# Side-chain replacements in a minibinder against toxin RelG

The target is toxin RelG from Bacillota.

Target sequence: MRYNVVFSKTALKQLKKMDNYTKLMLVNWIEKNLGNCEDPRIYGKALKGNLKNQWRYRVGDYRILCNIEDDKLIILVINVGHRREIYK

Starting binder sequence: MSELERLRERLREAFRKFLKAYGKASEAERKRVLEEYGKELREAYDEFYEAVEKKEGKEIEPYRAASNFYRLALILIFGAGFKPPPPFPQ

The two are predicted to dock like this:
């Protein structure tokens, strides 16, 4: 079973505002590691210790926050941003 | 392998090849990368989109999702230079 990535409106707006290099580096990482993957949790951590659905990925100084919808096999990208701007 | 799976893999390879070349390119080289590698990438995307568009049923849903992902990725890469077809409903 394989997952697909979907971007929220918020995440898309966040990506559009980034410089081209950062934006493409993050999209590349998402495609490579999350696109058509069998295990979306392998490269990240749960946001809270007891939640299975909200997942965080670290890419350099950037963070990618997702909701994993196992019933739909979808990784919904909720937010993308610099570590200082996410999680505060 | 199914035709859809073959086309998805071709698109995946074109996407990764483009991003690798773009990441290695100097600022002066990036226009050429967008034109040369970008052409192959857009062609692979169009071929995949057309194949997905012709199919119906529950089995197509993963391919519709994949098409919508690459559609957004191409918008982010090419901006105004990319005139995308409509996304598939989810």
């Amino acid at each position: 079973m394989r997952y697909n990535v979907v971007f929220s409106k918020t995440a898309l707006k966040q990506l559009k505002k980034m410089d081209n290099y950062t934006k493409l580096m993050l999209v590349n990482w998402i495609e490579k590691n999350l696109g058509n993957c069998e295990d979306p949790r392998i490269y990240g951590k749960a946001l809270k210790g007891n939640l299975k659905n909200q997942w965080r990925y670290r890419v350099g100084d950037y963070r990618i926050l997702c909701n994993i919808e196992d019933d739909k096999l979808i990784i919904l990208v909720i937010n993308v941003g610099h570590r200082r701007e996410i999680y505060k | 392998m199914s035709e859809l799976e073959r086309l998805r893999e071709r698109l995946r390879e074109a996407f990764r090849k483009f991003l690798k070349a773009y990441g290695k390119a100097s600022e002066a080289e990036r226009k050429r990368v967008l034109e040369e590698y970008g052409k192959e990438l857009r062609e692979a995307y169009d071929e995949f989109y057309e194949a997905v568009e012709k199919k119906e049923g529950k089995e197509i849903e993963p391919y519709r999702a994949a098409s919508n992902f690459y559609r957004l990725a191409l918008i982010l890469i090419f901006g105004a230079g990319f005139k995308p077809p409509p996304p598939f409903p989810q």

All structures and binding effects here are model predictions, and experiments might show something different.

## Trial 1: E43K

E43K is predicted to be neutral. Position 43 lies in the binder's second helix, and neither glutamate nor lysine makes a lasting contact with the target, which probably explains why reversing the charge matters so little. The starting design remains the running best.

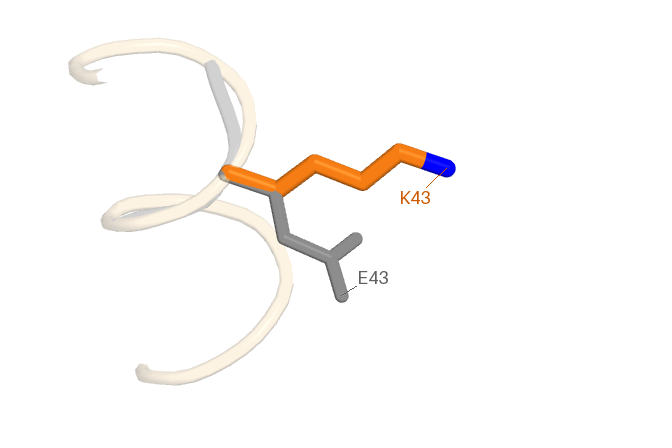
E43K has no target residue near enough to draw; close-ups show the old side chain in gray, the new one in orange and target residues in blue. These views use one predicted model apiece and draw its polar contacts as dashes; a bond that most other predictions lack is treated as absent in the text.

## Trial 2: A73L+I77F

A73L+I77F is predicted to boost binding. Both positions are in the binder's third helix. A73 only grazes target V27, whereas leucine reaches target F7, V27 and E31. I77 rests against target L24, and phenylalanine keeps that contact while adding K23 and V27. Elsewhere, binder F15 gains contact with target V27 and binder Y22 forms a hydrogen bond to target N20, although binder R8 and L76 lose some interactions.

The larger side chains plausibly bury more of a hydrophobic patch that the originals leave partly uncovered. Neither replacement is tested alone, so the credit belongs to the pair. Both are carried forward in the new running best.

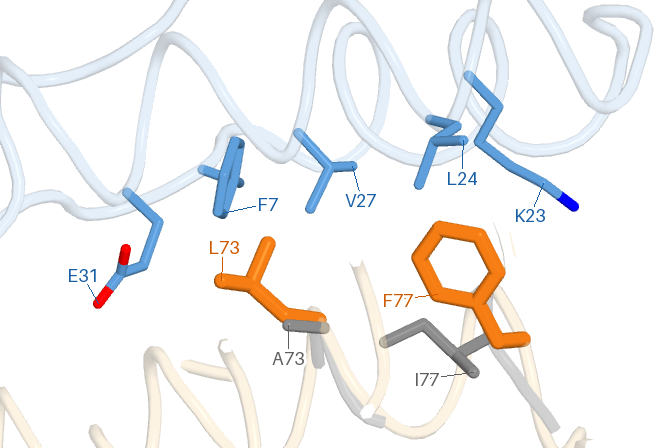
A73L+I77F is shown with target F7, K23, L24, V27 and E31.

## Trial 3: F69A

F69A is predicted to be severely damaging. From the third helix, the ring of binder F69 lies against target V5, F7, I30, E31 and G35, spanning a strand, a helix and a loop. Alanine merely brushes target V5 and V6, and the salt bridge from binder R16 to target E31 also disappears. A methyl group cannot fill the space of a phenyl ring, so the likely cause is the loss of a hydrophobic anchor. F69 stays.

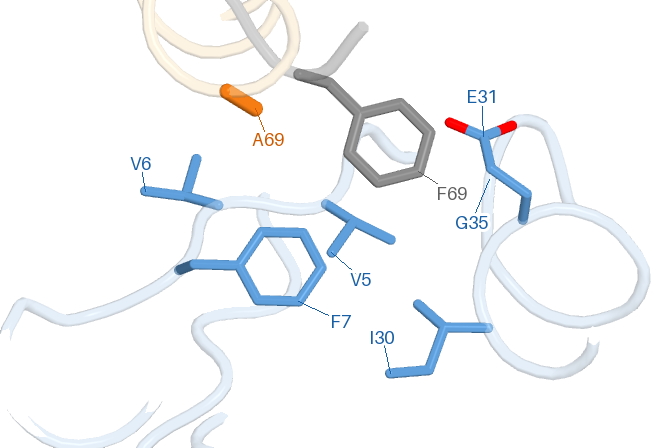
F69A is shown with target V5, V6, F7, I30, E31 and G35.

## Trial 4: Y70V+L72M

Y70V+L72M ranks far worse than the running best. In the third helix, binder Y70 both lies against target E31 and forms a hydrogen bond to it. Valine is short, has no hydroxyl and makes no persistent target contact. At position 72, leucine touches target F7 and L12, while methionine retains only L12.

Removing a hydrogen-bond partner from a carboxylate at the interface could be costly, but this trial cannot separate that from the effect of methionine. Neither replacement is kept.

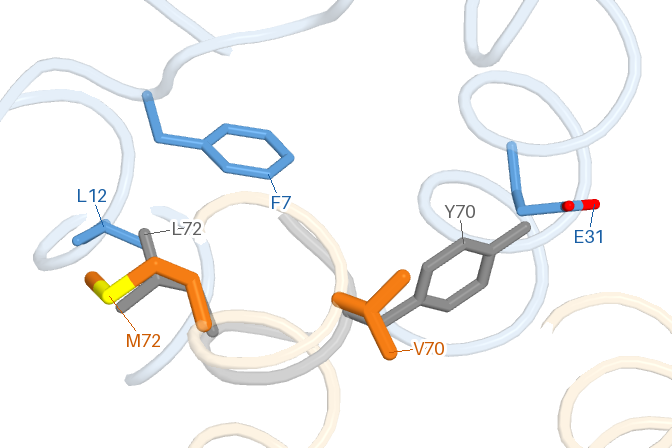
Y70V+L72M is shown with target F7, L12 and E31.

## Trial 5: F15Y+A65Y

F15Y+A65Y is predicted to be strongly deleterious. In the first helix, tyrosine at 15 touches target V27 and E31 just as phenylalanine does. In the third helix, tyrosine at 65 extends alanine's contact with target N4 to V6 and I74. Binder R30 loses its contact with target N20, but other contacts are gained.

The contacts do not readily explain so large a drop, and either tyrosine could be responsible. Touching more of the target does not guarantee a better rank, and the running best is unchanged.

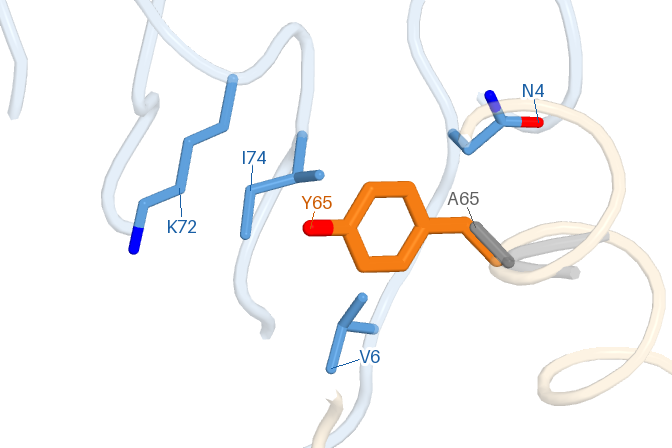
A65Y is shown with target N4, V6, K72 and I74.

## Trial 6: R12F+L72N

R12F+L72N is inferior by the score. Binder R12, in the first helix, only skims target E31 in the running best. Phenylalanine sits more closely against that glutamate but offers it no positive charge, and neighboring binder R16 loses its packing there. Asparagine at 72 keeps the contact with target L12 and gives up F7.

An aromatic ring may be a poor substitute for arginine beside an acidic residue, though this trial alone cannot apportion the loss. The pair is discarded.

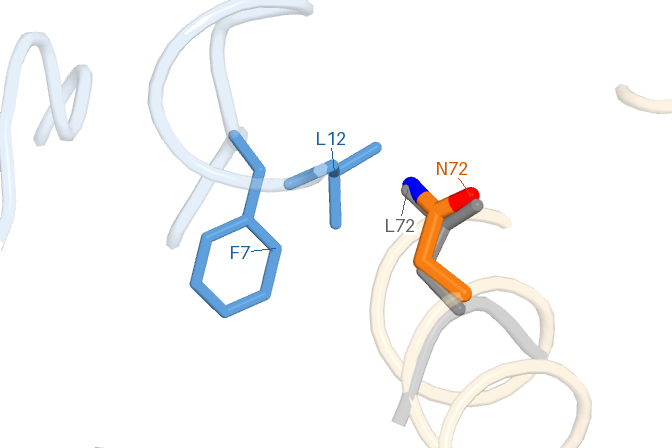
L72N is shown with target F7 and L12.

## Trial 7: P62N

P62N is predicted to be tolerated, with essentially no change in rank. Proline, in the third helix, makes only glancing contact with target N4. Asparagine forms hydrogen bonds to the backbone of target R2 and to N4, while the bond from binder Y22 to target N20 is lost. Exposed polar groups already bond to water, so exchanging water for a protein partner may yield little. The running best keeps P62.

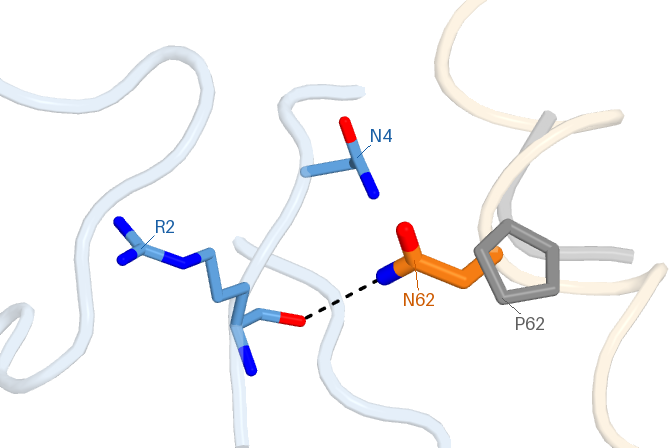
P62N is shown with target R2 and N4.

## Trial 8: A66T+L72M

A66T+L72M is predicted to diminish binding. Threonine at 66, in the third helix, has the same marginal contact with target N4 as alanine. Methionine at 72 touches target F7 and L12, as leucine does.

These contacts leave the decline unexplained. Threonine's branched side chain suits a helix less well than alanine, and methionine has more flexibility to lose on binding, but both explanations are conjecture. Neither replacement is carried forward.

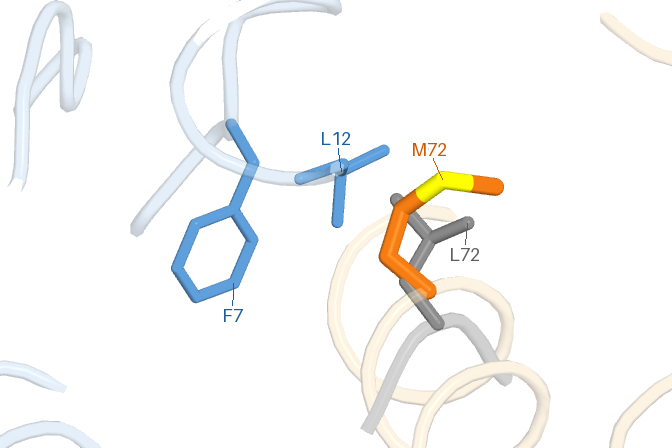
L72M is shown with target F7 and L12.

## Trial 9: R30L

R30L ranks worse. Binder R30 reaches from the second helix to lie against target N20, which the shorter leucine hardly meets. No other contact changes, suggesting that a long side chain with a polar tip suits this polar part of the target. R30 is retained.

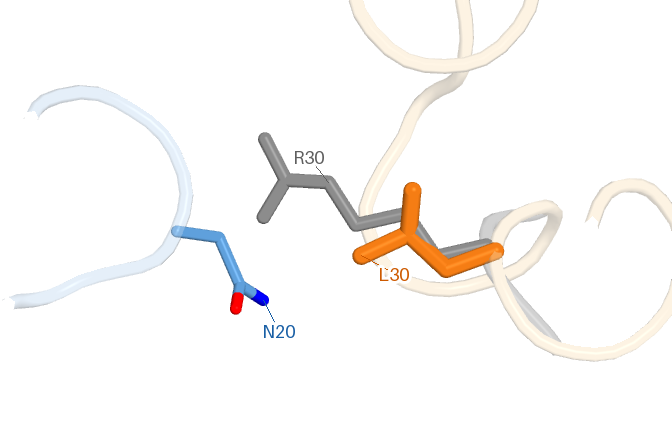
R30L is shown with target N20.

## Trial 10: E13K

E13K leaves the rank about the same. Although position 13 is in the first helix, close to residues that meet the target, neither side chain engages RelG consistently. It probably faces solvent, where either charge is acceptable. The running best keeps E13.

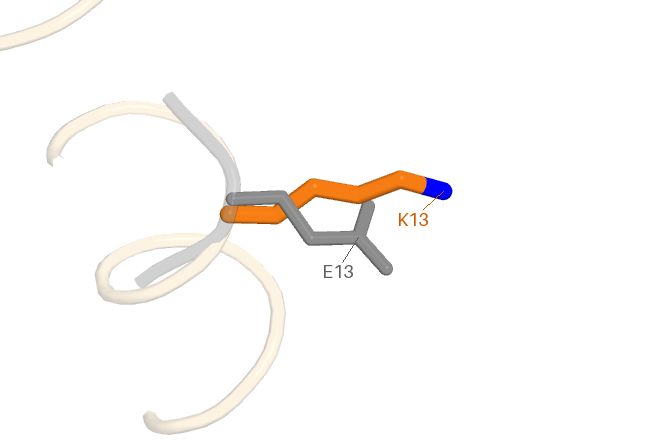
E13K is shown with no target residue close enough to draw.

## Trial 11: R16L+P62L

R16L+P62L is far inferior by the score. Binder R16, in the first helix, rests against target E31 and forms a salt bridge with it. Leucine cannot pair with that charge and only grazes target N28 and E31. At 62, leucine gains a backbone hydrogen bond to target N4 and a contact with the target's L73.

The lost salt bridge is a plausible cause, although P62L may contribute. Binder R12 gains packing against target E31, evidently without rescuing the design. Both replacements are dropped.

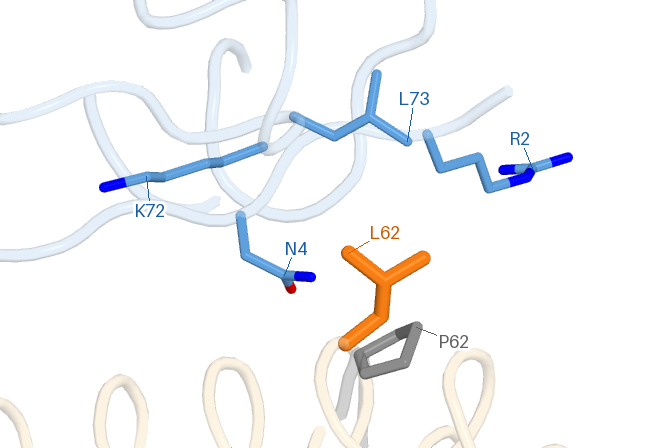
P62L is shown with target R2, N4, K72 and L73.

## Trial 12: F15Y

F15Y alone is predicted to be highly damaging. Phenylalanine sits against target V27 and E31, while tyrosine here keeps only E31. Since Y15 retains the V27 contact in trial 5 and that design also fares badly, losing it is unlikely to be the whole explanation. More probably, the added hydroxyl is crowded or buried without a good partner.

F15Y could therefore account for the drop in trial 5, leaving the effect of A65Y unknown. F15 stays.

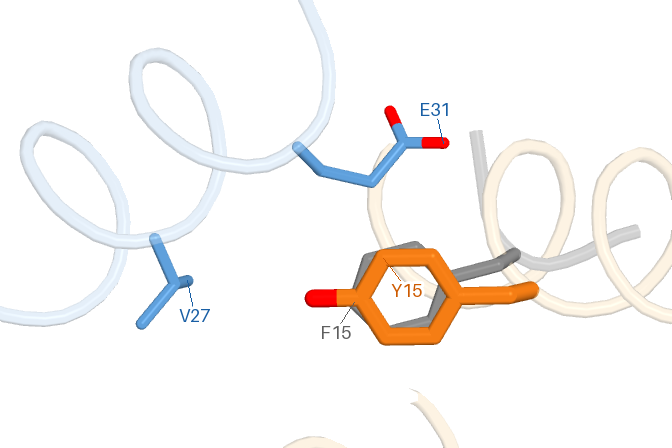
F15Y is shown with target V27 and E31.

## Trial 13: L72N

L72N alone is predicted to be beneficial. Binder L72 contacts target F7 and L12, whereas asparagine contacts only L12 and adds no hydrogen bond to the target. The contacts do not explain the gain, though a smaller, polar side chain may sit more comfortably at the rim of the hydrophobic patch.

Trial 6 makes the same replacement on the same background, so its decline points to R12F, either by itself or through an interaction with N72. L72N joins A73L+I77F in the new running best.

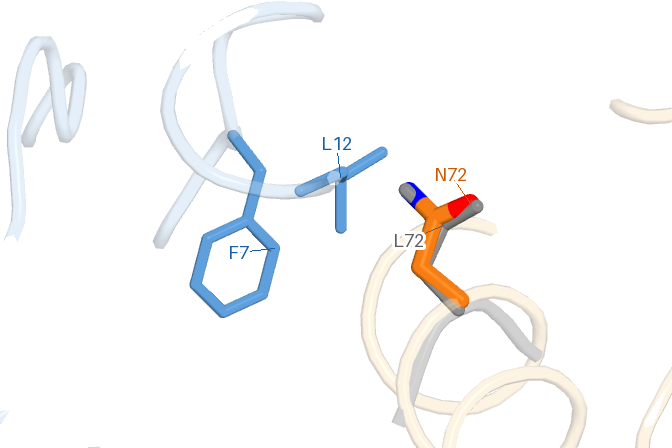
L72N is shown with target F7 and L12.

## Trial 14: Y49H

Y49H is predicted to be neutral against the updated running best. Neither ring at this second-helix position has a sustained contact with the target, so the smaller, more polar histidine presumably changes little at the interface. Y49 remains.

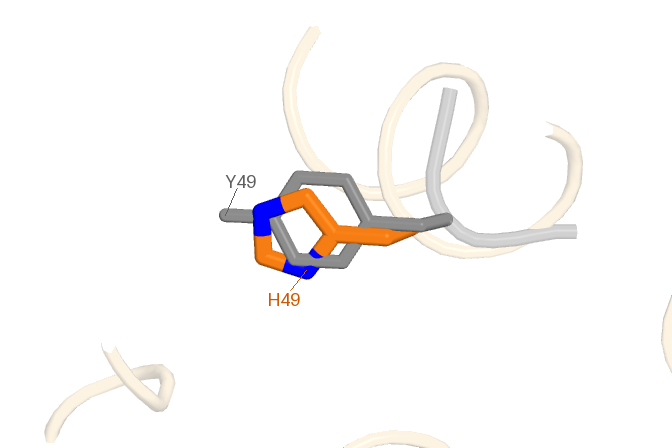
Y49H is shown with no target residue in drawing range.

## Trial 15: E53K

E53K ranks about level with the running best. Glutamate and lysine at this site in the second helix both lack a regular partner on the target. The charge reversal appears to go unnoticed by the interface and is not adopted.

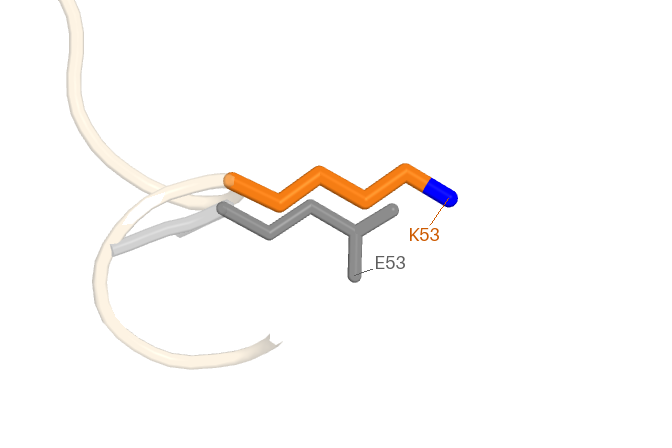
E53K is shown with no target residue near enough to appear.

## Trial 16: K39E

K39E is predicted to be tolerated, with no clear gain or loss. This second-helix replacement reverses charge in the opposite direction, again with no lasting target contact before or after. Together, the charge swaps suggest that modest shifts in the binder's net charge matter little. K39 is kept.

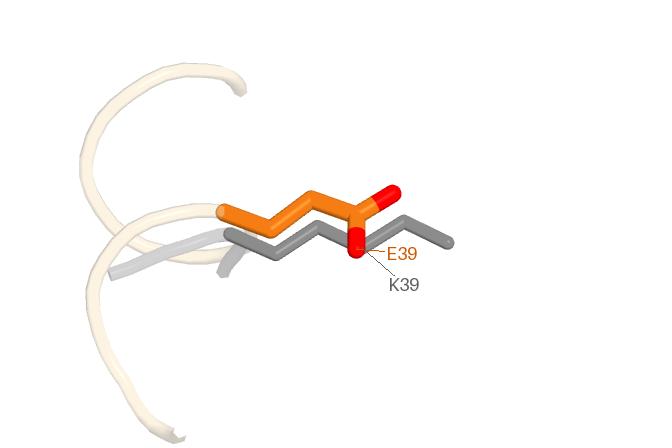
K39E is shown without target residues, as none is close enough.

## Trial 17: G23D+P62W

G23D+P62W is predicted to be deleterious. Binder G23, in the first helix, scarcely touches target L24, while aspartate presses a charged side chain against that hydrophobic residue. Tryptophan at 62 goes well beyond proline's light contact, lying against target R2 and N4 and forming hydrogen bonds with both. Binder E5 gains a salt bridge to target R2, but binder R8 also comes close to that like charge.

Partial burial of aspartate or repulsion between the arginines could outweigh the added contacts, and the trial does not distinguish them. Neither replacement is kept.

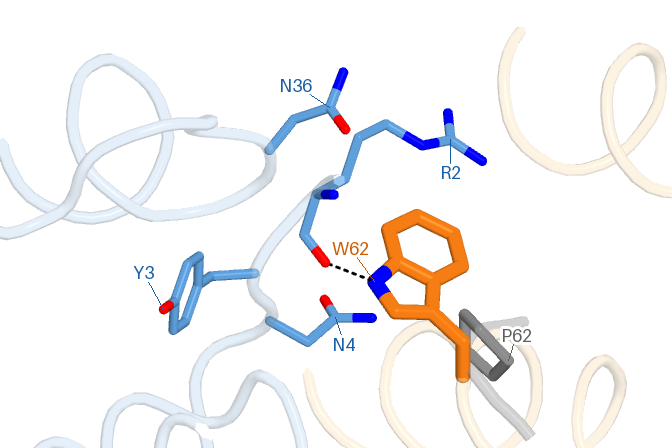
P62W is shown with target R2, Y3, N4 and N36.

## The overall best design

The design from trial 13, carrying L72N+A73L+I77F, is the overall best. It ranks far better than the starting design, and its interface is predicted with confidence.

Final binder sequence: MSELERLRERLREAFRKFLKAYGKASEAERKRVLEEYGKELREAYDEFYEAVEKKEGKEIEPYRAASNFYRNLLILFFGAGFKPPPPFPQ

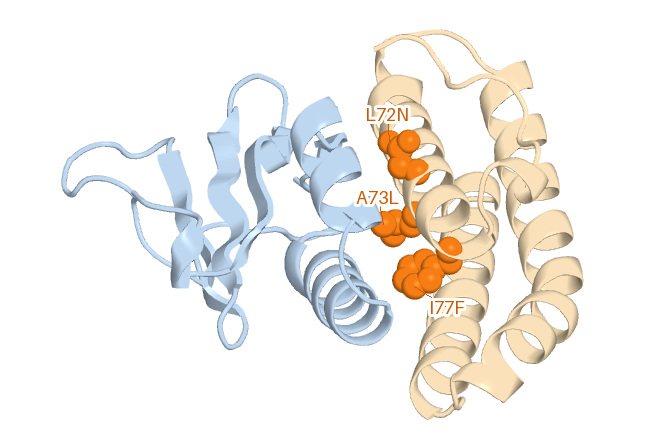
The whole final complex is shown with the target in pale blue, the binder in pale orange and the side chains that differ from the start as orange spheres.

## What RelG wants from a binder

The predictions favor large hydrophobic side chains over the patch formed by target V5, F7, L24, V27 and I30. Binder F69 is the clearest anchor, and L73 and F77 extend the coverage as a pair. Position 15 favors phenylalanine over tyrosine. Binder L19 and L76 also pack against the target, though neither is varied here. At 72, asparagine is preferred to leucine, while methionine appears only in pairs that rank worse.

Around that patch, the predictions favor polar partners. Target E31 receives a salt bridge from binder R16 and a hydrogen bond from Y70, with R12 nearby, although evidence for each comes from paired replacements. Target N20 is met by binder Y22 and the long side chain of R30.

The changes to avoid are shrinking F69, adding a hydroxyl at 15, swapping R30 for leucine and, less certainly, putting hydrophobic residues in place of the polar ones around target E31. Extra contacts from binder 62 or 65 bring no predicted gain in the designs tried, and positions 13, 39, 43, 49 and 53 accept their replacements with little effect.